The surface this nanobody covered was a helical stretch with exposed aromatic and aliphatic side chains, bordered by loops and acidic residues. It belongs to a polymerase beta nucleotidyltransferase domain-containing protein from Verrucomicrobiota. All the structures and binding effects described here were computed, and none was measured.

Target sequence: MNALIQSDFMEMNRTTYDWPRPGRISRKEQLEAASEGARLLYAAGANRVWLFGSVAKGQMLGVHSDFDFATEDLPPERYFGCLGALLQRLPLPVDLVELESASETLRQRVLAEGIEMRHAD

Starting nanobody: QVQLVESGGGLVQAGDSLRVSCAGSGFTGSIYSVGWFRQAPGKEREFVASIIGESNTNYADSVRGRFTISRDNAESMMYLQMNSLKPEDTAVYYCAAILSSRTRGGGSEKKPYWGQGTQVTVSS

Predicted complex (target, then binder):
Amino acid sequence: MNALIQSDFMEMNRTTYDWPRPGRISRKEQLEAASEGARLLYAAGANRVWLFGSVAKGQMLGVHSDFDFATEDLPPERYFGCLGALLQRLPLPVDLVELESASETLRQRVLAEGIEMRHAD
Amino acid sequence: QVQLVESGGGLVQAGDSLRVSCAGSGFTGSIYSVGWFRQAPGKEREFVASIIGESNTNYADSVRGRFTISRDNAESMMYLQMNSLKPEDTAVYYCAAILSSRTRGGGSEKKPYWGQGTQVTVSS
């Protein structure tokens, strides 16, 4: 194993060792992370942002849980930039849905079951 | 199964150019959008560039003016041309793509597929 790989392994282990495990993130930590994610999306130009899925419902999170965000009017060219920033900042994987291209079924589920996130203070 | 496979990475000198490619397979229809990401040792994966269609591009500030994202009009091929390479560009480069999905009365999801990455190393 070369020195570069070994150095990265030690750095990653130290960072991972300090972070909460995905199935053990408290409800408060989940909501704080969701709020940070929404602020990111609003700053990128989204007009409305929802959190939906298991985190929004307050359900028990497993190893396959992720943050599910939906946006209205996010500039399409910023989608991957936003996805990248969310993946870097949030403690779980992220799904990001643009409502304009979502199925009617998914759109209605987001609107019925999602939490519309507050704009920045 | 949908696959994205990056290629074209390698070892180059600072100031050189390199083109990495991403080949998509295992799907019907077209690619809606493409993103390139990179992950340097000990760092988080970061956004590099994206393209929607043929010309709607966005770039991270660290690469703007040096990198160009493009795609082949007739193919499931996507490219990142990297000019004026610097040692800090050393990373594994990943492509991501959102496919155009066809609604069959149930709906579609816009989730990216990810490649496995290609290593780019820039020595000084």
């Amino acid at each position: 194993m070369n020195a570069l790989i070994q150095s990265d392994f030690m750095e990653m282990n130290r960072t991972t060792y300090d972070w909460p495990r995905p199935g053990r993130i408290s409800r408060k930590e989940q909501l704080e992370a969701a709020s940070e994610g929404a602020r990111l999306l609003y700053a990128a130009g989204a007009n409305r942002v929802w959190l939906f899925g298991s985190v929004a419902k307050g359900q028990m999170l497993g190893v396959h849980s992720d943050f599910d965000f939906a946006t209205e009017d996010l500039p399409p060219e910023r989608y991957f930039g936003c996805l990248g920033a969310l993946l870097q900042r949030l403690p779980l994987p992220v799904d990001l849905v643009e409502l304009e291209s979502a199925s009617e079924t998914l759109r209605q589920r987001v609107l019925a079951e999602g939490i519309e996130m507050r704009h920045a203070d | 199964q949908v696959q994205l496979v990056e290629s074209g990475g390698g070892l180059v000198q600072a100031g050189d150019s390199l083109r990495v490619s991403c080949a998509g397979s295992g799907f019907t229809g077209s690619i809606y959008s493409v993103g390139w990401f990179r992950q340097a040792p000990g760092k988080e994966r970061e956004f590099v560039a994206s393209i929607i269609g043929e010309s709607n591009t966005n770039y991270a500030d660290s690469v703007r003016g040096r990198f160009t994202i493009s795609r082949d009009n007739a193919e499931s091929m996507m490219y990142l041309q990297m000019n004026s390479l610097k040692p800090e560009d050393t990373a594994v480069y990943y492509c991501a793509a959102i496919l155009s999905s066809r609604t069959r009365g149930g709906g579609s999801e816009k989730k990216p597929y990810w490649g496995q990455g290609t290593q780019v190393t820039v020595s000084s």

Numbering runs sequentially along each chain, with no antibody scheme. At the start, target F80 was surrounded by the binder's framework residues F37 and F47, CDR2 residue S50, and CDR3 residues A96, I98 and P112. CDR2 also covered target P76 and E77, while binder K111 formed a salt bridge with target D95. Each mutant was made from the best design up to that point, the working design.

The first mutant combined V34W in CDR1 with A96T in CDR3 and scored far below the start. Binder A96 had rested against target F80, with V34 just grazing it, and the mutant could not be placed reliably on the target. The larger side chains may have crowded that pocket or disturbed the nanobody's core. Neither was kept.

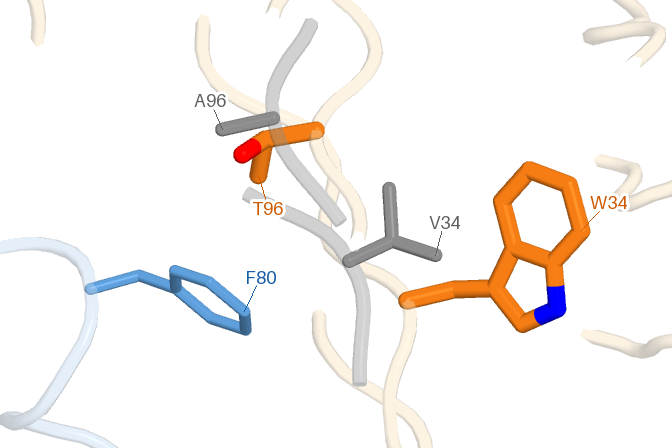
V34W and A96T beside target F80, with old side chains gray, new ones orange and target residues blue. Here and below, any dashes link polar atoms that lie close in one sampled model; a bond that most other predictions lack is treated as absent in the text.

I52F in CDR2, together with K110R in CDR3, was predicted to boost binding. Binder F52 covered target P76 and E77 as isoleucine had, and binder Y32 gained a contact with P76. R110 still lay against target S101 but lacked the lysine's hydrogen bonds to target Y79 and S101, and binder E44 left target Q88. Aromatic rings stack well on proline, which might explain the gain, though neither mutation was made alone. Both entered the working design.

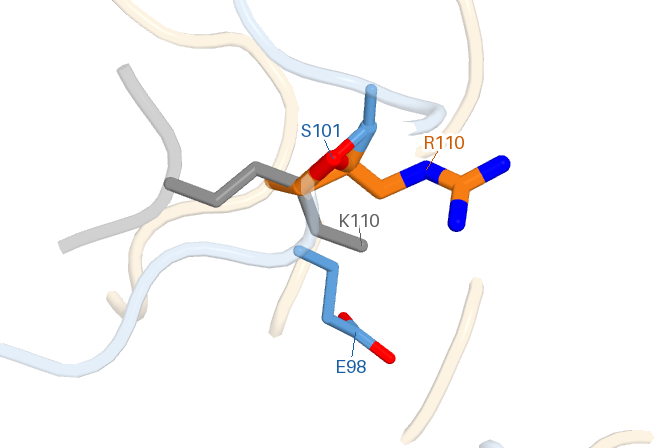
K110R with target E98 and S101.

I98K in CDR3 scored above that design. The isoleucine had leaned on target Y79 and F80; the lysine kept the Y79 contact and added a salt bridge to target E98. Lysine probably suited this spot because its hydrocarbon stem can lie along a ring while its charged tip reaches an acid. Elsewhere, binder R110 and K111 gained salt bridges to target D68 and D66, respectively, and binder E44 returned to target Q88. K98 was carried forward.

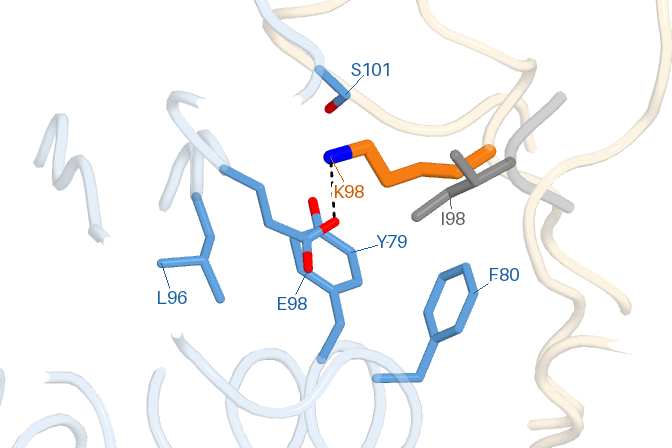
I98K among target Y79, F80, L96, E98 and S101.

L99I in CDR3 left predicted binding essentially unchanged. Neither side chain touched the target consistently, although the pose shifted and binder S50 lost a hydrogen bond to the backbone of target E77. The working design kept its leucine.

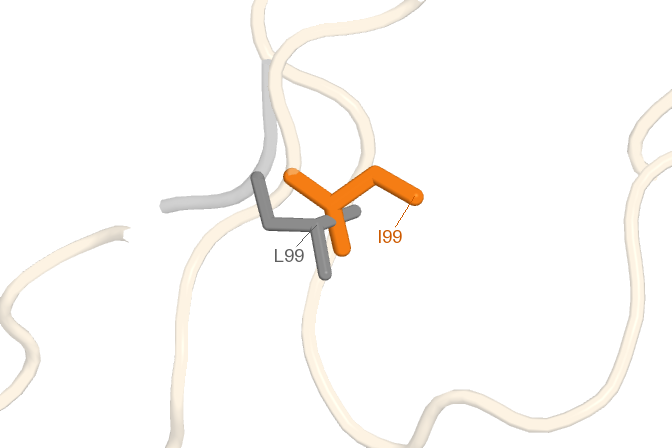
L99I, with no target residue near enough to be drawn.

A mutant with Y32R and G35D in CDR1 and P112S in CDR3 scored far below the working design. Binder Y32 had brushed target P76 and E98, G35 had sat at the edge of target F80, and P112 had pressed on target F80 and L83. No dependable pose emerged. A charge near the F80 ring and the loss of nonpolar packing were both plausible causes.

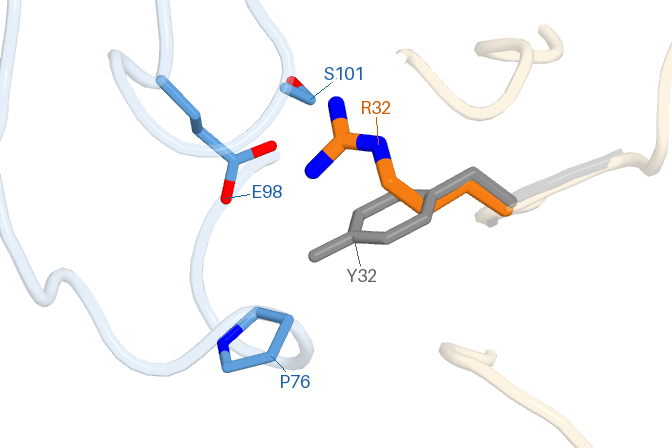
Y32R overlaid on the earlier pose, with target P76, E98 and S101.

N58E in CDR2 scored level with the working design and was set aside. Like the asparagine, the glutamate only skimmed target E77, R78 and G81, forming no salt bridge with the arginine. Binder R45 picked up a contact with target Y17, to no evident benefit.

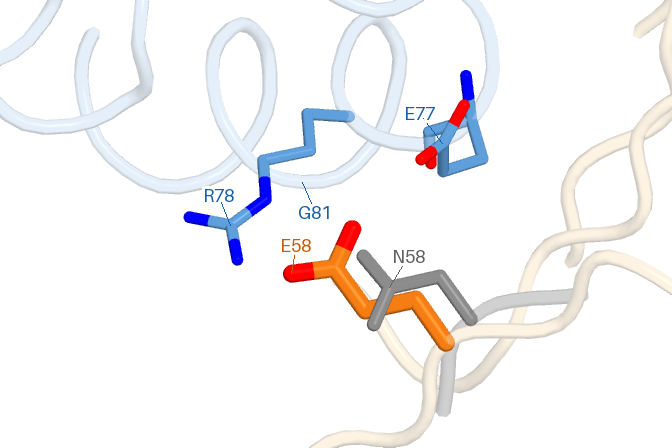
N58E near target E77, R78 and G81.

S108T in CDR3 made no appreciable difference to predicted binding. The serine had no lasting contact, whereas the threonine lay against target S101 and hydrogen-bonded to it, including backbone to backbone. Binder E44 meanwhile lost target Q88, possibly offsetting that gain. The mutation was not adopted.

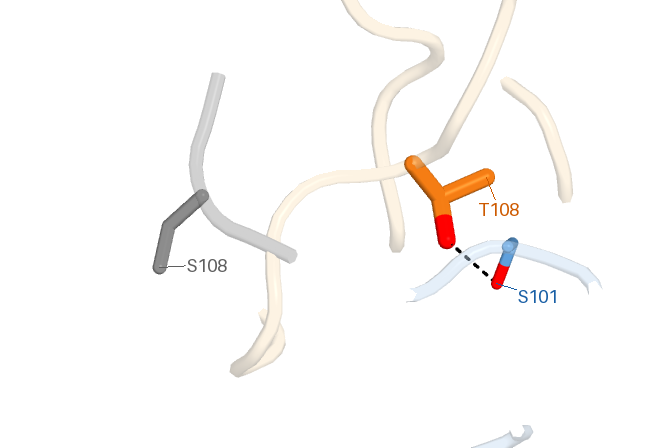
S108T beside target S101, with the old binder overlaid on the new pose.

Pairing G35L with R110K was predicted to diminish binding sharply. Binder R110 had formed salt bridges with target D68 and D95, while G35 had only just reached target F80. The mutant had no trustworthy pose. Since lysine had already been accommodated at 110 in the starting design, extra bulk at 35 was the likelier problem.

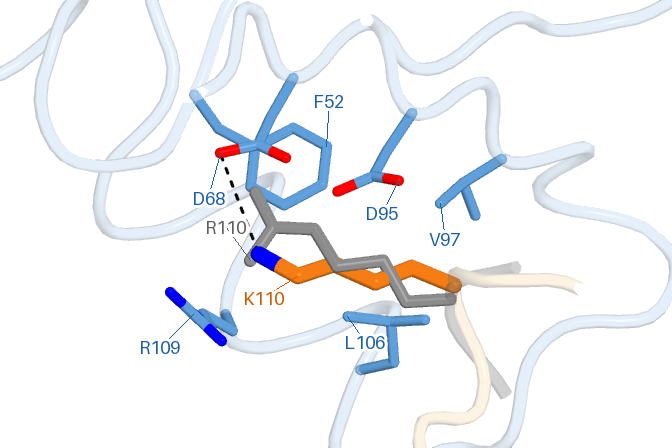
R110K with nearby target residues, including D68, D95 and R109.

Y32L and G35M, with S101A in the binder's CDR3, also scored far below the working design. Binder positions 32 and 101 lost their faint contacts. M35 did settle against target F80, but the pose shifted, binder F37 and F47 both came off that ring, and binder E44 left target Q88. This suggested that a side chain at 35 competed with the framework aromatics for F80, although the mutations were not separated.

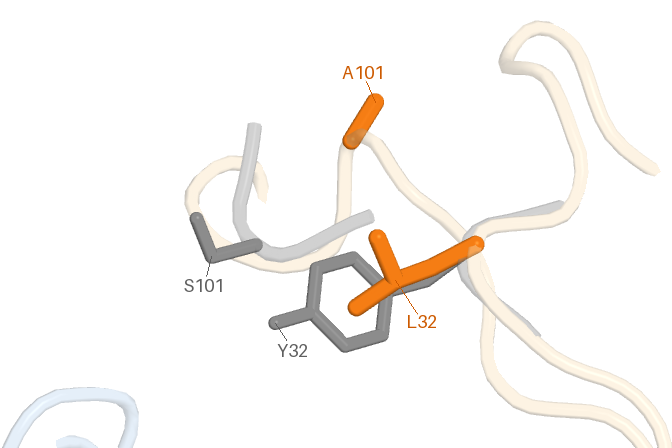
Binder Y32L and S101A, with the old binder overlaid on the new pose and no target residue close enough to draw.

With K98I and K111Y in CDR3, predicted binding fell steeply. Binder K98 had paired with target E98, and K111 with target D66 and D95. The replacements were both uncharged, and no reliable placement was found. Losing positive charge opposite this acidic border was a reasonable explanation, but the share due to K111Y remained unknown.

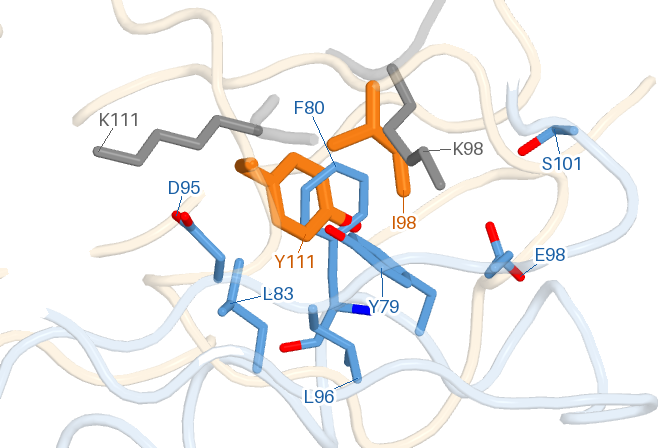
K98I and K111Y overlaid on the earlier pose, with target residues including Y79, F80, D95 and E98.

The combination of S50A, K98A and R110M scored below the working design. The nanobody took up a different pose, in which A50 lacked the serine's contacts with target E77 and F80. A98 touched target Y79 and F80 but could not pair with E98. M110 traded salt bridges for packing against target L83, D95 and L96 and a backbone hydrogen bond to V94. The new contacts apparently did not make up for those lost.

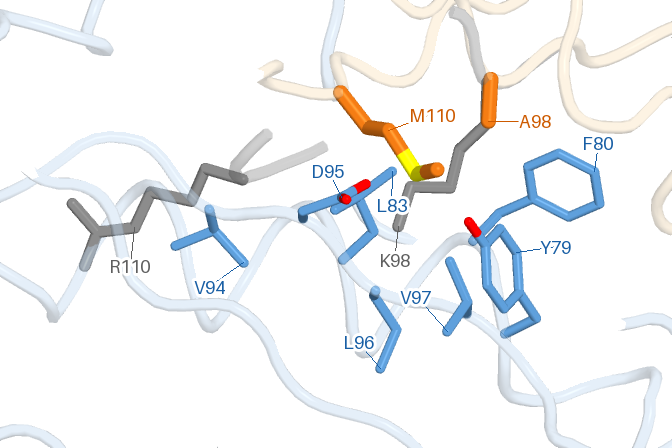
R110M and K98A near target Y79, F80, L83 and V94 to V97, with the old binder overlaid on the new pose.

R110A alone scored about even with the working design. The arginine's salt bridges to target D68 and D95 disappeared, as did the one from binder K111 to target D66. In a shifted pose, the alanine merely grazed target Y79, L96, V97 and L106. Those bridges therefore seemed dispensable, perhaps because the arginine had also sat near the like charge of target R109. The working design retained R110.

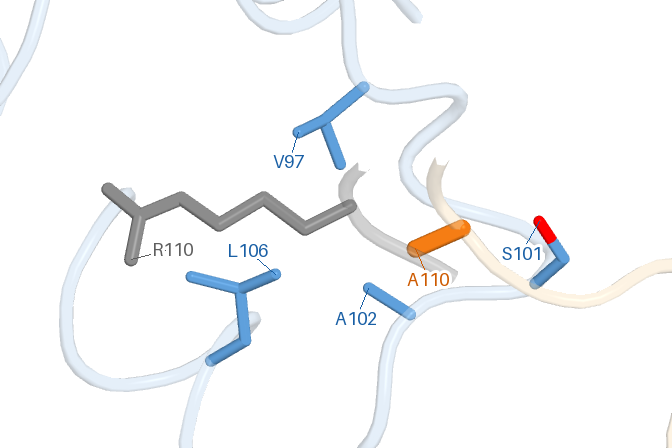
R110A with target V97, S101, A102 and L106, the old binder overlaid on the new pose.

S33T plus G35R, both in CDR1, was predicted to diminish binding greatly. Both original residues had made glancing contact with target F80, and the mutant gave no convincing pose. A long, charged arginine beside that ring looked more disruptive than threonine's added methyl group, though this pair could not prove it.

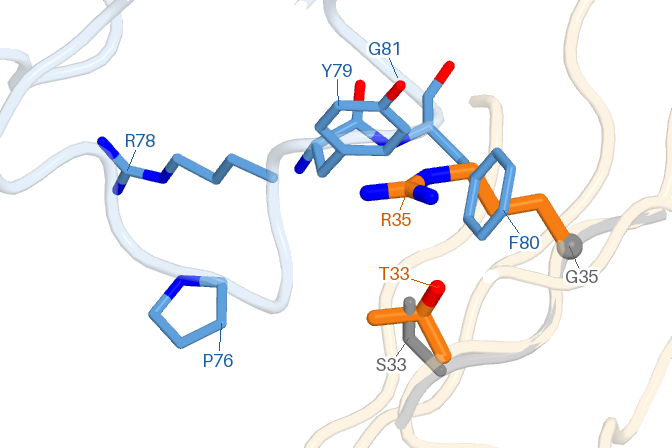
S33T and G35R overlaid on the earlier pose, with target P76 and R78 to G81.

N58I scored on a par with the working design and was not taken up. Isoleucine made fuller contact with target E77 and R78 than asparagine had, while binder E44 lost target Q88. Position 58 had now accepted amide, acidic and nonpolar side chains alike, as one might expect at the rim of an interface.

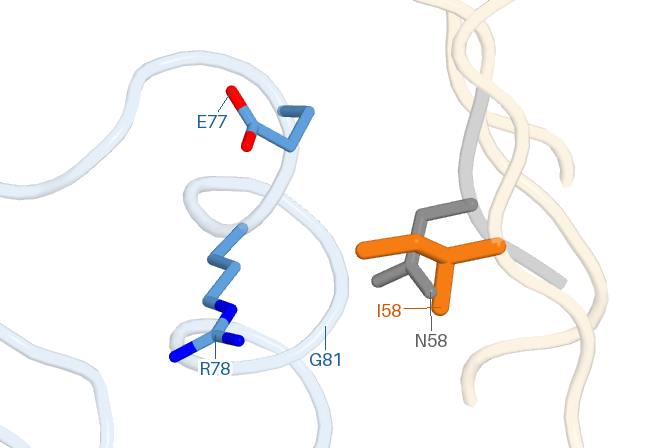
N58I near target E77, R78 and G81.

The CDR3 pair A97K and P112T scored far below the working design. Binder A97 had lightly touched target F80, but the lysine found no steady partner. T112 kept target F80 and lost L83. As the pose shifted, binder S50 lost its hydrogen bond and R110 its salt bridges, while binder E46 reached target Q88. The mutations may have distorted the base of CDR3, where both sat.

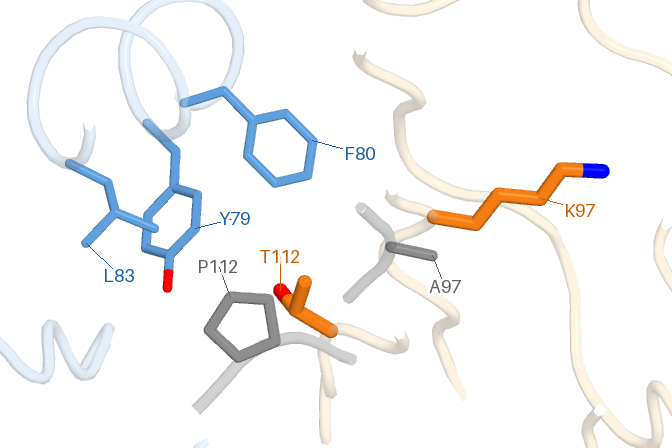
A97K and P112T with target Y79, F80 and L83.

A mutant carrying N58E, L99I and P112L scored above the working design. Binder E58 stayed peripheral, I99 had no regular contact, and L112 lay against target F80 without the proline's contact to L83. The pose shifted, and binder R110 left target D68 to rest on target S101, with a hydrogen bond between their backbones. Binder F37 lost target G84, and S50 lost its hydrogen bond to target E77. Because N58E and L99I had each been neutral, P112L was the likeliest contributor, but a joint effect was possible and the contacts did not clearly explain the gain. All three were carried forward.

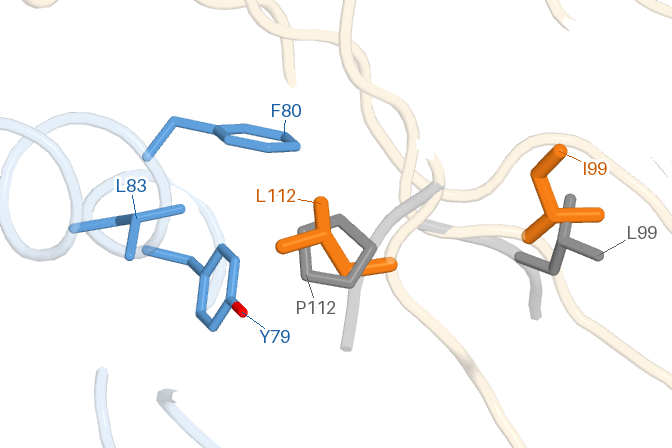
P112L and L99I with target Y79, F80 and L83, the old binder overlaid on the new pose.

On this new working design, K98I with R110K was predicted to diminish binding. The pose moved, and I98 retained the lysine's contacts with target Y79 and F80 but not its salt bridge to target E98. K110 still touched target S101, without the backbone hydrogen bond. The result agreed with the earlier benefit of I98K, though position 110 may have contributed.

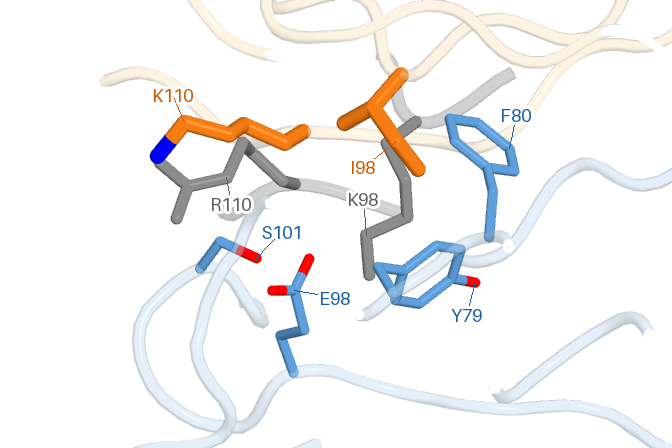
K98I and R110K with target Y79, F80, E98 and S101.

G35Q combined with K98R scored far below the working design. Binder G35 had bordered target F80, and K98 had spanned target Y79, F80 and E98; the mutant's placement was too uncertain to interpret. Arginine preserved the charge, so suspicion again fell on position 35, although a poor fit of the broader arginine tip could not be excluded.

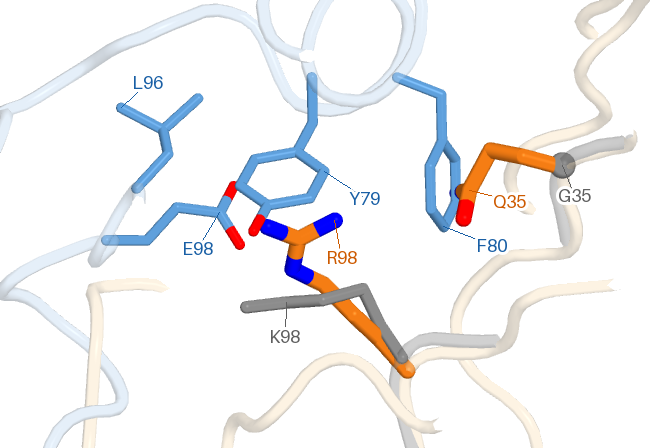
G35Q and K98R overlaid on the earlier pose, with target Y79, F80, L96 and E98.

The best design overall carried I52F, N58E, I98K, L99I, K110R and P112L. It scored far above the start, and its interface was predicted with confidence.

Final nanobody: QVQLVESGGGLVQAGDSLRVSCAGSGFTGSIYSVGWFRQAPGKEREFVASIFGESNTEYADSVRGRFTISRDNAESMMYLQMNSLKPEDTAVYYCAAKISSRTRGGGSERKLYWGQGTQVTVSS

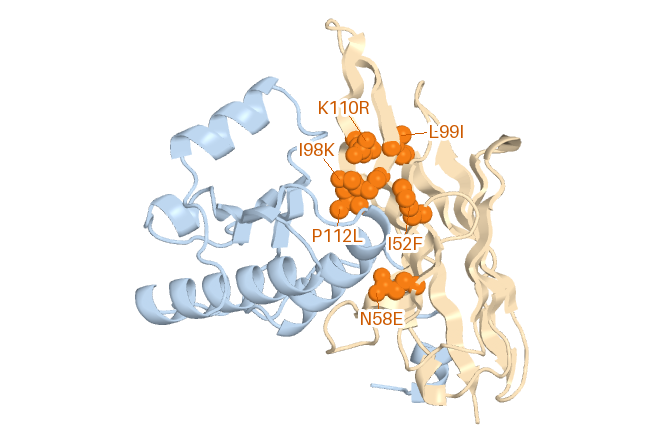
The whole final complex, with the target pale blue, the binder pale orange and side chains that differ from the start as orange spheres.

The predictions favored a binder that enclosed target F80 in a mostly nonpolar pocket, built here from F37, F47, S50, A96, L112 and the stem of K98. Around it, the binder's aromatic Y32 and F52 covered target P76, W114 covered target L83, and E44 and R45 hydrogen-bonded to target Q88. The best-supported single choice was lysine at binder position 98, which lay along target Y79 and reached target E98. Binder positions 58, 99 and 108 tolerated the single changes tried. Position 110 accepted alanine in an earlier design, although its arginine ended up against target S101.

The predictions argued against removing the positive charges at binder 98 and 111 together, and against the paired changes that enlarged A96 or A97. They also favored keeping glycine at binder position 35. Every mutant that replaced it scored far below its working design, and although each carried other mutations, the pattern suggested that target F80 needed that space left open.